# A minibinder against a bacterial protein-glutamate methylesterase

Near the end of the target sequence, from a bacterial protein-glutamate methylesterase, sits a methionine that offers a partner both a strand backbone for hydrogen bonding and a flexible, nonpolar side chain. Our 67-residue minibinder runs its third strand alongside it and lays its first helix across the neighbouring surface. Every structure and binding outcome here is computed, not measured.

Target: MSKIRVLSVDDSALMRQIMTEIINSHSDMEMVATAPDPLVARDLIKKFNPDVLTLDVEMPRMDGLDFLEKLMRLRPMPVVMSPR

Starting binder: PPSPAFARALRAAIRRAVAENRGEPPEPGAPEVIRPLPGRPNLEVVEVDTDGIYFRVRVPLRRRRRQ

Predicted starting complex, target first:
Amino acid sequence: MSKIRVLSVDDSALMRQIMTEIINSHSDMEMVATAPDPLVARDLIKKFNPDVLTLDVEMPRMDGLDFLEKLMRLRPMPVVMSPR
Amino acid sequence: PPSPAFARALRAAIRRAVAENRGEPPEPGAPEVIRPLPGRPNLEVVEVDTDGIYFRVRVPLRRRRRQ
Repeated sequence: MSKIRVLSVDDSALMRQIMTEIINSHSDMEMVATAPDPLVARDLIKKFNPDVLTLDVEMPRMDGLDFLEKLMRLRPMPVVMSPR
Repeated sequence: PPSPAFARALRAAIRRAVAENRGEPPEPGAPEVIRPLPGRPNLEVVEVDTDGIYFRVRVPLRRRRRQ
């Protein structure tokens, strides 16, 4: 079957790099894009249509929860919230 | 910096979330569905406990209330 296509949102460039290495280390999934913030993430989700979104647990500030709620109304998809 | 245990748990949570979204049965020992996020009824938070590391896995709510 095809790989799980992952998109990760994190405001830390180092963490985006680490997450990419974690996801790409196994053949059953791939990182199709990473985003530094919800605005960039929205555009990349439309472009790549990933299977799953990962969010850093510290990103659910006011803007992060509003983004997630709007996303789930318009384009429902699985979201994994990772701990620090 | 994330540990190998973190990497394994993250990948497991991703596989679980995608399987649930596709309607596929979870593997034995699969994590439990926990609850909707308080104050946000359109969001559902699923807590995943794999190898002593916790993840929150979100599975989209289906639009069944319109029937």

That methionine is the target's M81. Substitutions are always in the binder, and each mutant is built on and compared with the working design, the best so far.

## The paired strands

Once R58A is made in the third strand, the predicted interaction is strengthened. The arginine lay against the target's M72 and made a backbone hydrogen bond to its V79. Alanine keeps the bond, and the binder's P60 now meets M72. Perhaps a charged group sits poorly beside this nonpolar patch. R58A enters the working design.

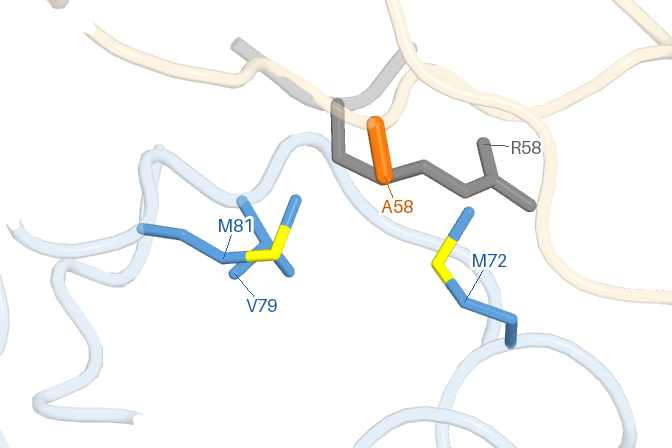
R58A beside target M72, V79 and M81, with the old side chain gray, the new one orange and target residues blue. Throughout, dashed lines are the polar contacts of just the one model drawn; the description keeps to bonds found in a majority of the models.

The A58M mutant is predicted to bind about as well as the working design. Methionine reaches target M72 and M81 while retaining the backbone bond. There is evidently room for a long neutral chain, but filling it brings no clear benefit, so alanine stays.

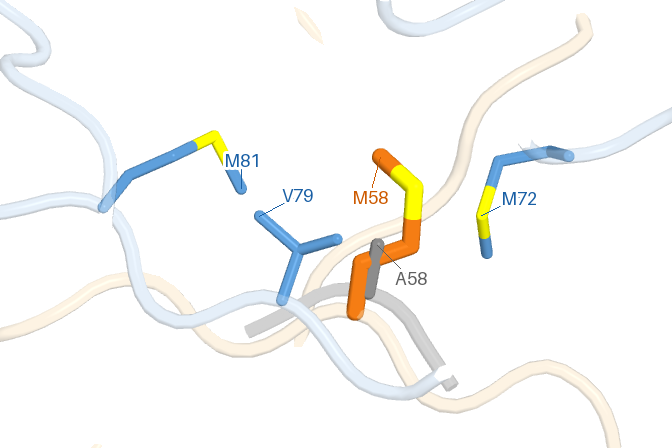
A58M with target M72, V79 and M81.

## The helix face and the strands beside it

Swapping in L10R, R11L and A58V together should leave binding about equal. In the helix, R10 keeps leucine's contact with target M19 but loses I22. L11 gives up hydrogen bonds to target I22, S25 and H26, and rests against I22, H26 and M29. In the strand, V58 touches target M72. Gains and losses may cancel, and none of the three is kept.

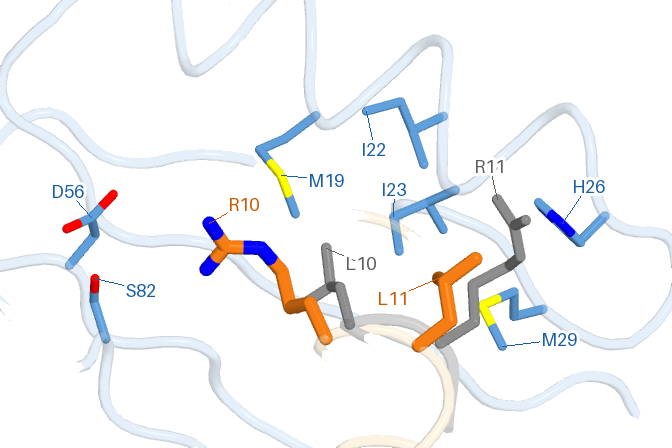
R11L and L10R among target residues including M19, I22, H26 and M29.

With Y54R, the modelled interaction is preserved. Tyrosine and arginine alike only graze target P83 from the third strand, which probably explains the indifference. Tyrosine stays.

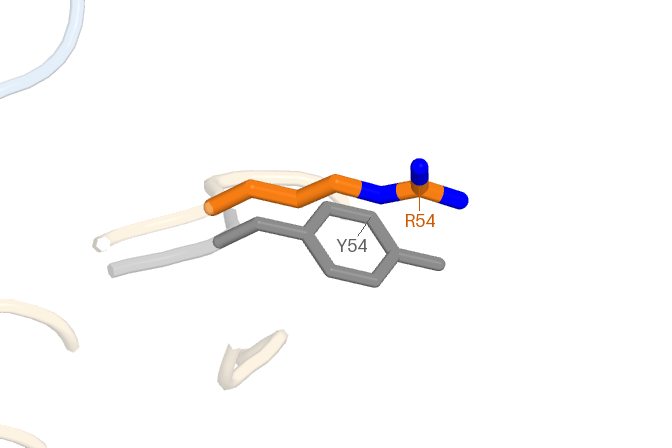
Y54R, with no target residue near enough to draw.

The mutant carrying L10P, V18N and L43F is predicted to be a worse binder. The pose shifts, and position 10 moves from target M19 and I22 to M29 and V52. Polar N18 loses valine's hold on target I4 and V52, while F43, in the second strand, meets target L68, E69 and M72 as leucine did. Proline may distort the helix and asparagine may suit its greasy surroundings poorly, but we cannot apportion the blame. All three are dropped.

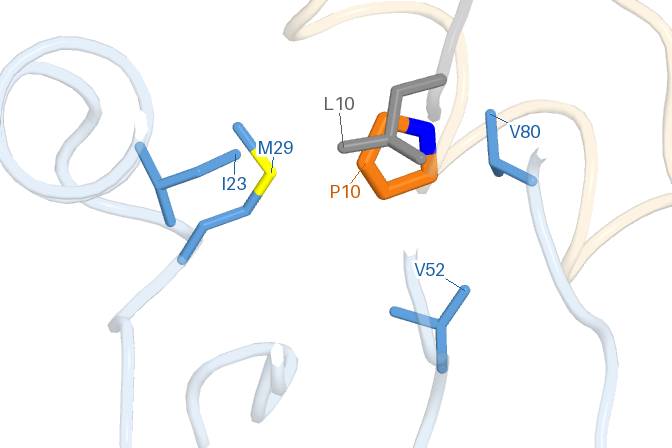
L10P near target I23, M29, V52 and V80, with the old binder laid onto the new pose.

Introducing N21A leaves expected affinity about the same. Both residues touch target P78 from late in the helix, so the amide appears dispensable. The working design is unchanged.

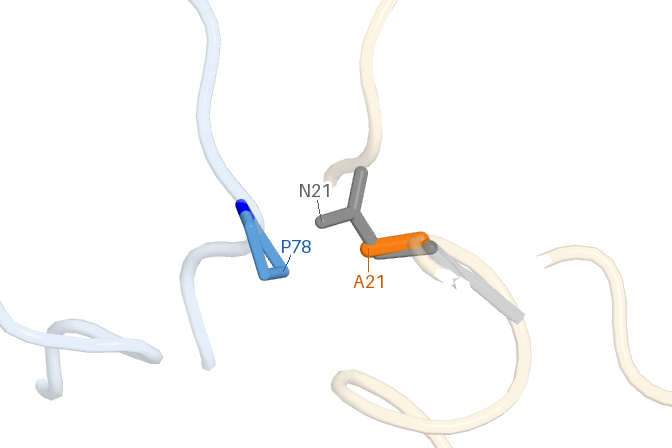
N21A next to target P78.

After Y54I, the computed interaction holds steady. Isoleucine, like tyrosine, merely brushes target P83. Elsewhere, binder L10 picks up target I23 and binder R11 loses its bond to the target's I22 backbone. The substitution is not retained.

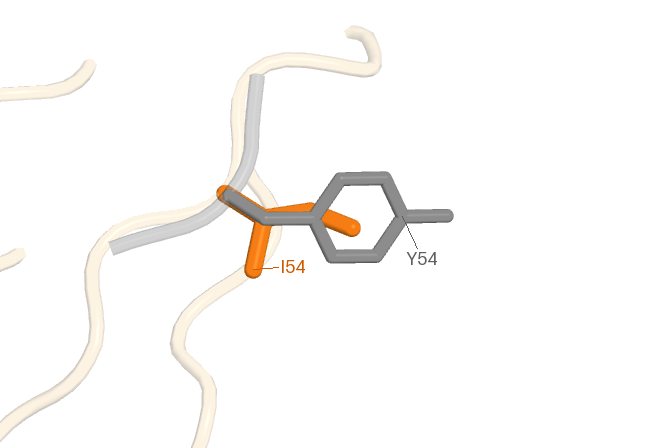
Y54I, with no target residue within drawing range.

The R56E mutant is modelled as an equally good binder. Despite the reversed charge, this third-strand residue still leans on target M81 and pairs with its backbone, suggesting that charge matters little here. Arginine stays.

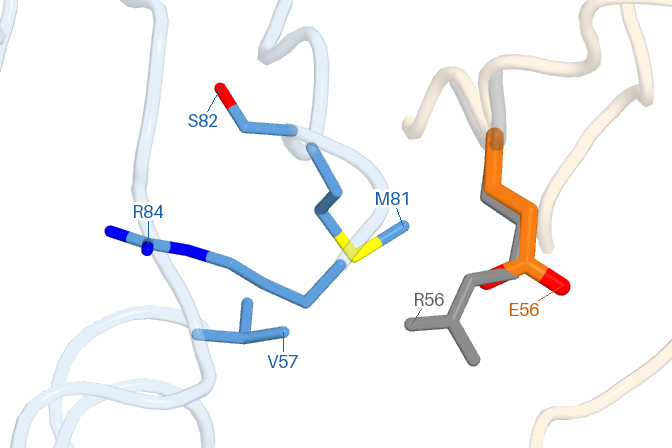
R56E with target V57, M81, S82 and R84.

Swapping in A13V makes for a stronger predicted binder. This helix position faces target V80 before and after, and valine's extra methyl groups plausibly fit that nonpolar side chain more snugly. Contacts also rearrange along the helix: binder A7 gains a backbone hydrogen bond with target H26, and binder R11 trades its bond to target I22 for a salt bridge with D28. A13V joins R58A in the working design.

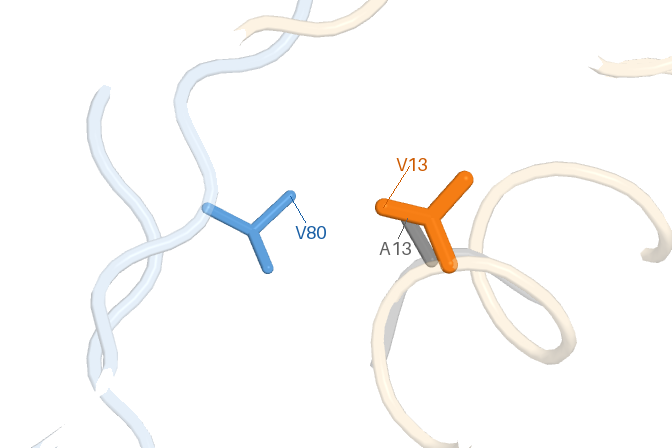
A13V facing target V80.

## The loop and strands near the target's E69 helix

Once N42S is made, the predicted interaction is severely undermined. From a binder loop, asparagine lay against target E69 and hydrogen bonded to its backbone. Serine makes no lasting contact, and binder R40 and L43 also stop nestling against E69. Serine is probably too short to make a bond that seats this whole region. Asparagine stays.

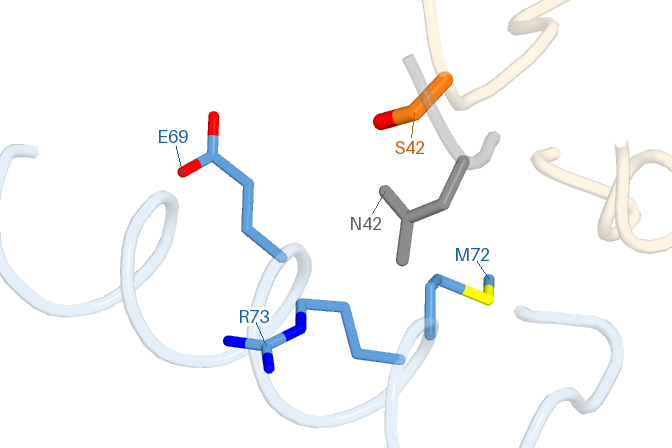
N42S near target E69, M72 and R73.

The R40N, R56S and A58L mutant is a far worse binder in the model. In the loop, R40 touched target L65 and formed salt bridges with D66 and E69, whereas N40 holds nothing steadily. S56 and L58 keep their backbone bonds, and both touch target M81. Binder N42 also loses its grip on target E69, which may matter, though no single substitution can be blamed. The set is discarded.

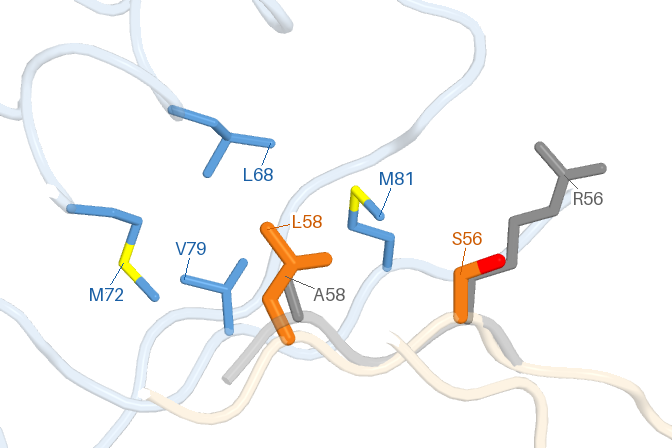
A58L and R56S with target L68, M72, V79 and M81.

Putting in P2L, N42S and L43A is expected to weaken binding greatly. Near the binder's N terminus, L2 keeps target I18 but loses I22. S42 and A43 touch only target M72, giving up L68 and E69 between them, and binder R40 loses its salt bridge to target D66. Since N42S alone is so costly, it could account for the result without the other two. None is kept.

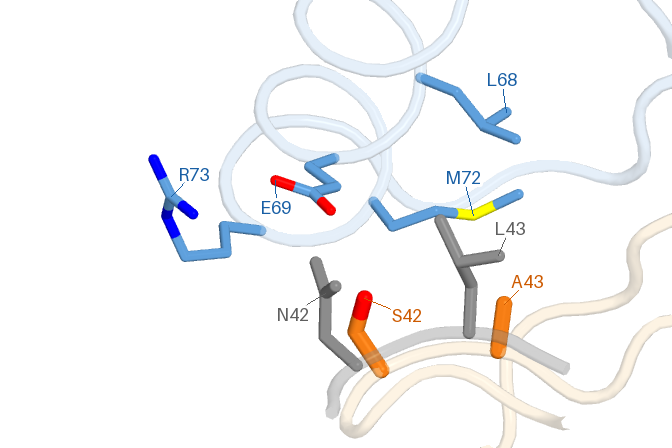
N42S and L43A opposite target L68, E69, M72 and R73.

When Y54R is made again, now alongside V13, the computed interaction is preserved. Either side chain still only skims target P83, and the working design stands.

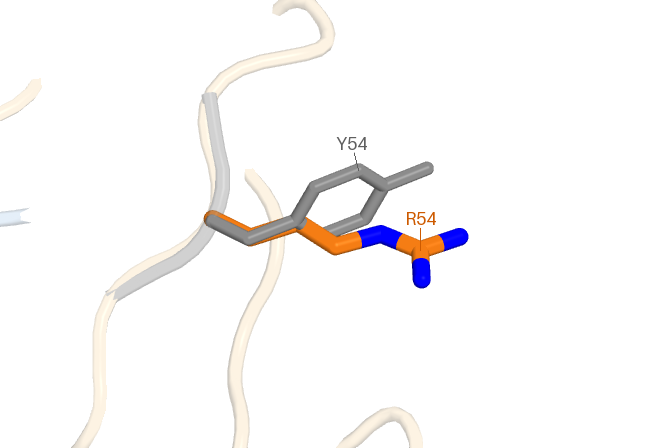
Y54R, with no target residue close enough to appear.

The P60V mutant is predicted to be a much poorer binder. At the far end of the third strand, valine keeps proline's contacts with target P76 and M77 but loses M72. The loop is affected too: binder R40 releases target L65 and D66, and binder N42 loses its bond to target E69. Proline's rigid ring may help position this side of the binder, and it stays.

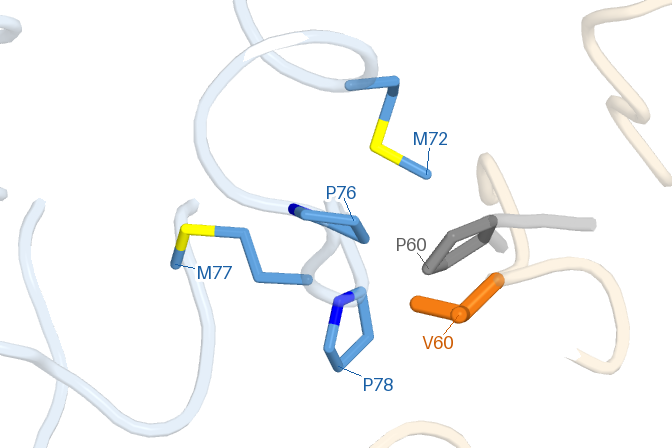
P60V with target M72, P76, M77 and P78.

## Across the helix, loop and sheet

Swapping in V18F leaves a far weaker predicted binder. Valine fitted against target I4 and V52, while phenylalanine meets I4 and the charged D51. Further along the helix, binder A7 and R11 lose their links to target H26's hydrogen-bonding groups and D28's carboxylate, respectively. The ring is probably too bulky and nudges the helix aside. Valine is retained.

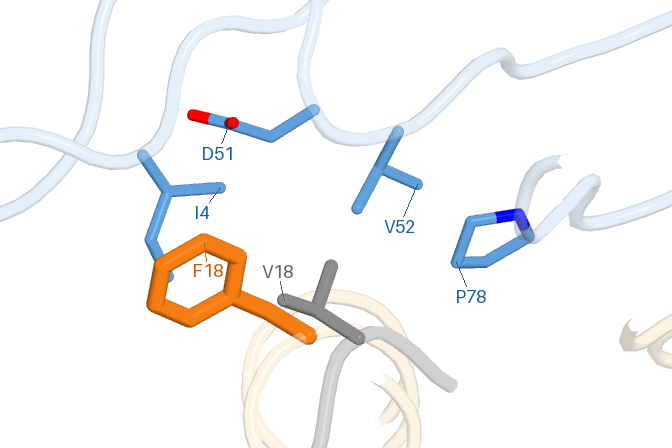
V18F beside target I4, D51, V52 and P78.

Once R40P, Y54R and V57M are made together, the modelled interaction is strengthened. P40 touches target E69 but gives up arginine's salt bridges, R54 grazes target P83, and M57 only brushes target V79, V80 and M81, much as valine brushed that strand. Elsewhere, binder I14 reaches target T54 and binder R56 reaches the target's own V57. These contacts do not readily explain the gain. Proline might stiffen the loop, or methionine might adjust the binder's internal packing, but neither is tested alone. All three enter the working design.

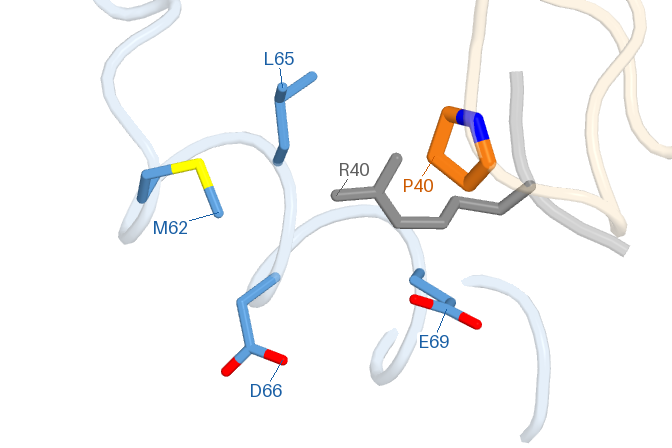
R40P near target M62, L65, D66 and E69.

The R56V mutant is predicted to match the working design. Valine keeps the backbone bond and side-chain contact with target M81 but loses target V57, and binder I14 leaves target T54. Those two contacts therefore seem to contribute little. Arginine stays.

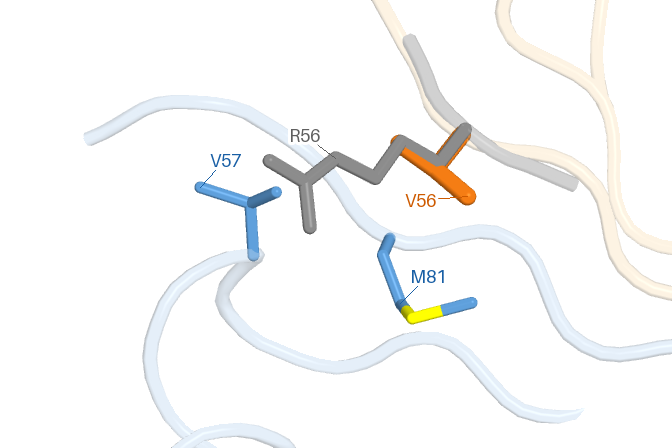
R56V with target V57 and M81.

## The whole interface

The best design overall carries A13V, R40P, Y54R, V57M and R58A. It is predicted to bind far better than the starting design, with a confidently modelled interface.

Final binder: PPSPAFARALRAVIRRAVAENRGEPPEPGAPEVIRPLPGPPNLEVVEVDTDGIRFRMAVPLRRRRRQ

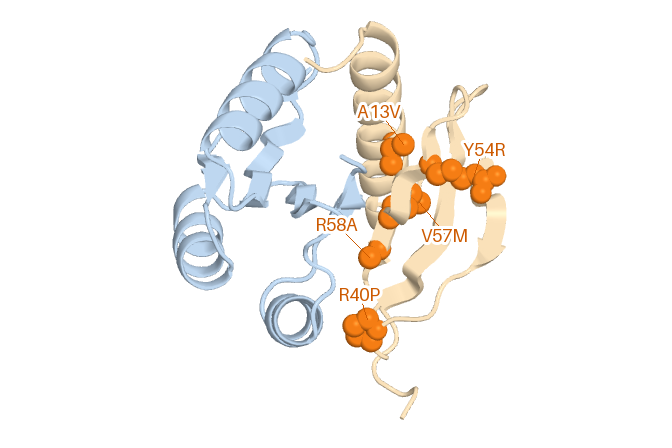
The final complex, with the target pale blue, the binder pale orange and side chains that differ from the start as orange spheres.

The predictions favor a binder helix with a closely fitted nonpolar face: valine at 13 against target V80, and valine at 18 against target I4 and V52. Binder F6, L10 and I14 extend that face, while R11, R15 and R22 pair with target D28 and D51, though their individual contributions are untested. The models disfavor an aromatic ring at 18 and, less certainly, a polar residue there or proline at 10.

In the third strand, the favored designs pair binder 56 and 58 with the backbone of target M81 and V79. Position 58 does better with alanine or methionine than with arginine, while 54 and 56 accept varied side chains.

Beside the target's E69 helix, the predictions favor asparagine at binder 42 and proline at 60, whereas the salt bridges from 40 can be spared in at least one combination. Avoid disturbing the hydrogen bond from binder N42 to the target's E69 backbone: every mutant seen to lose it is predicted to bind far worse.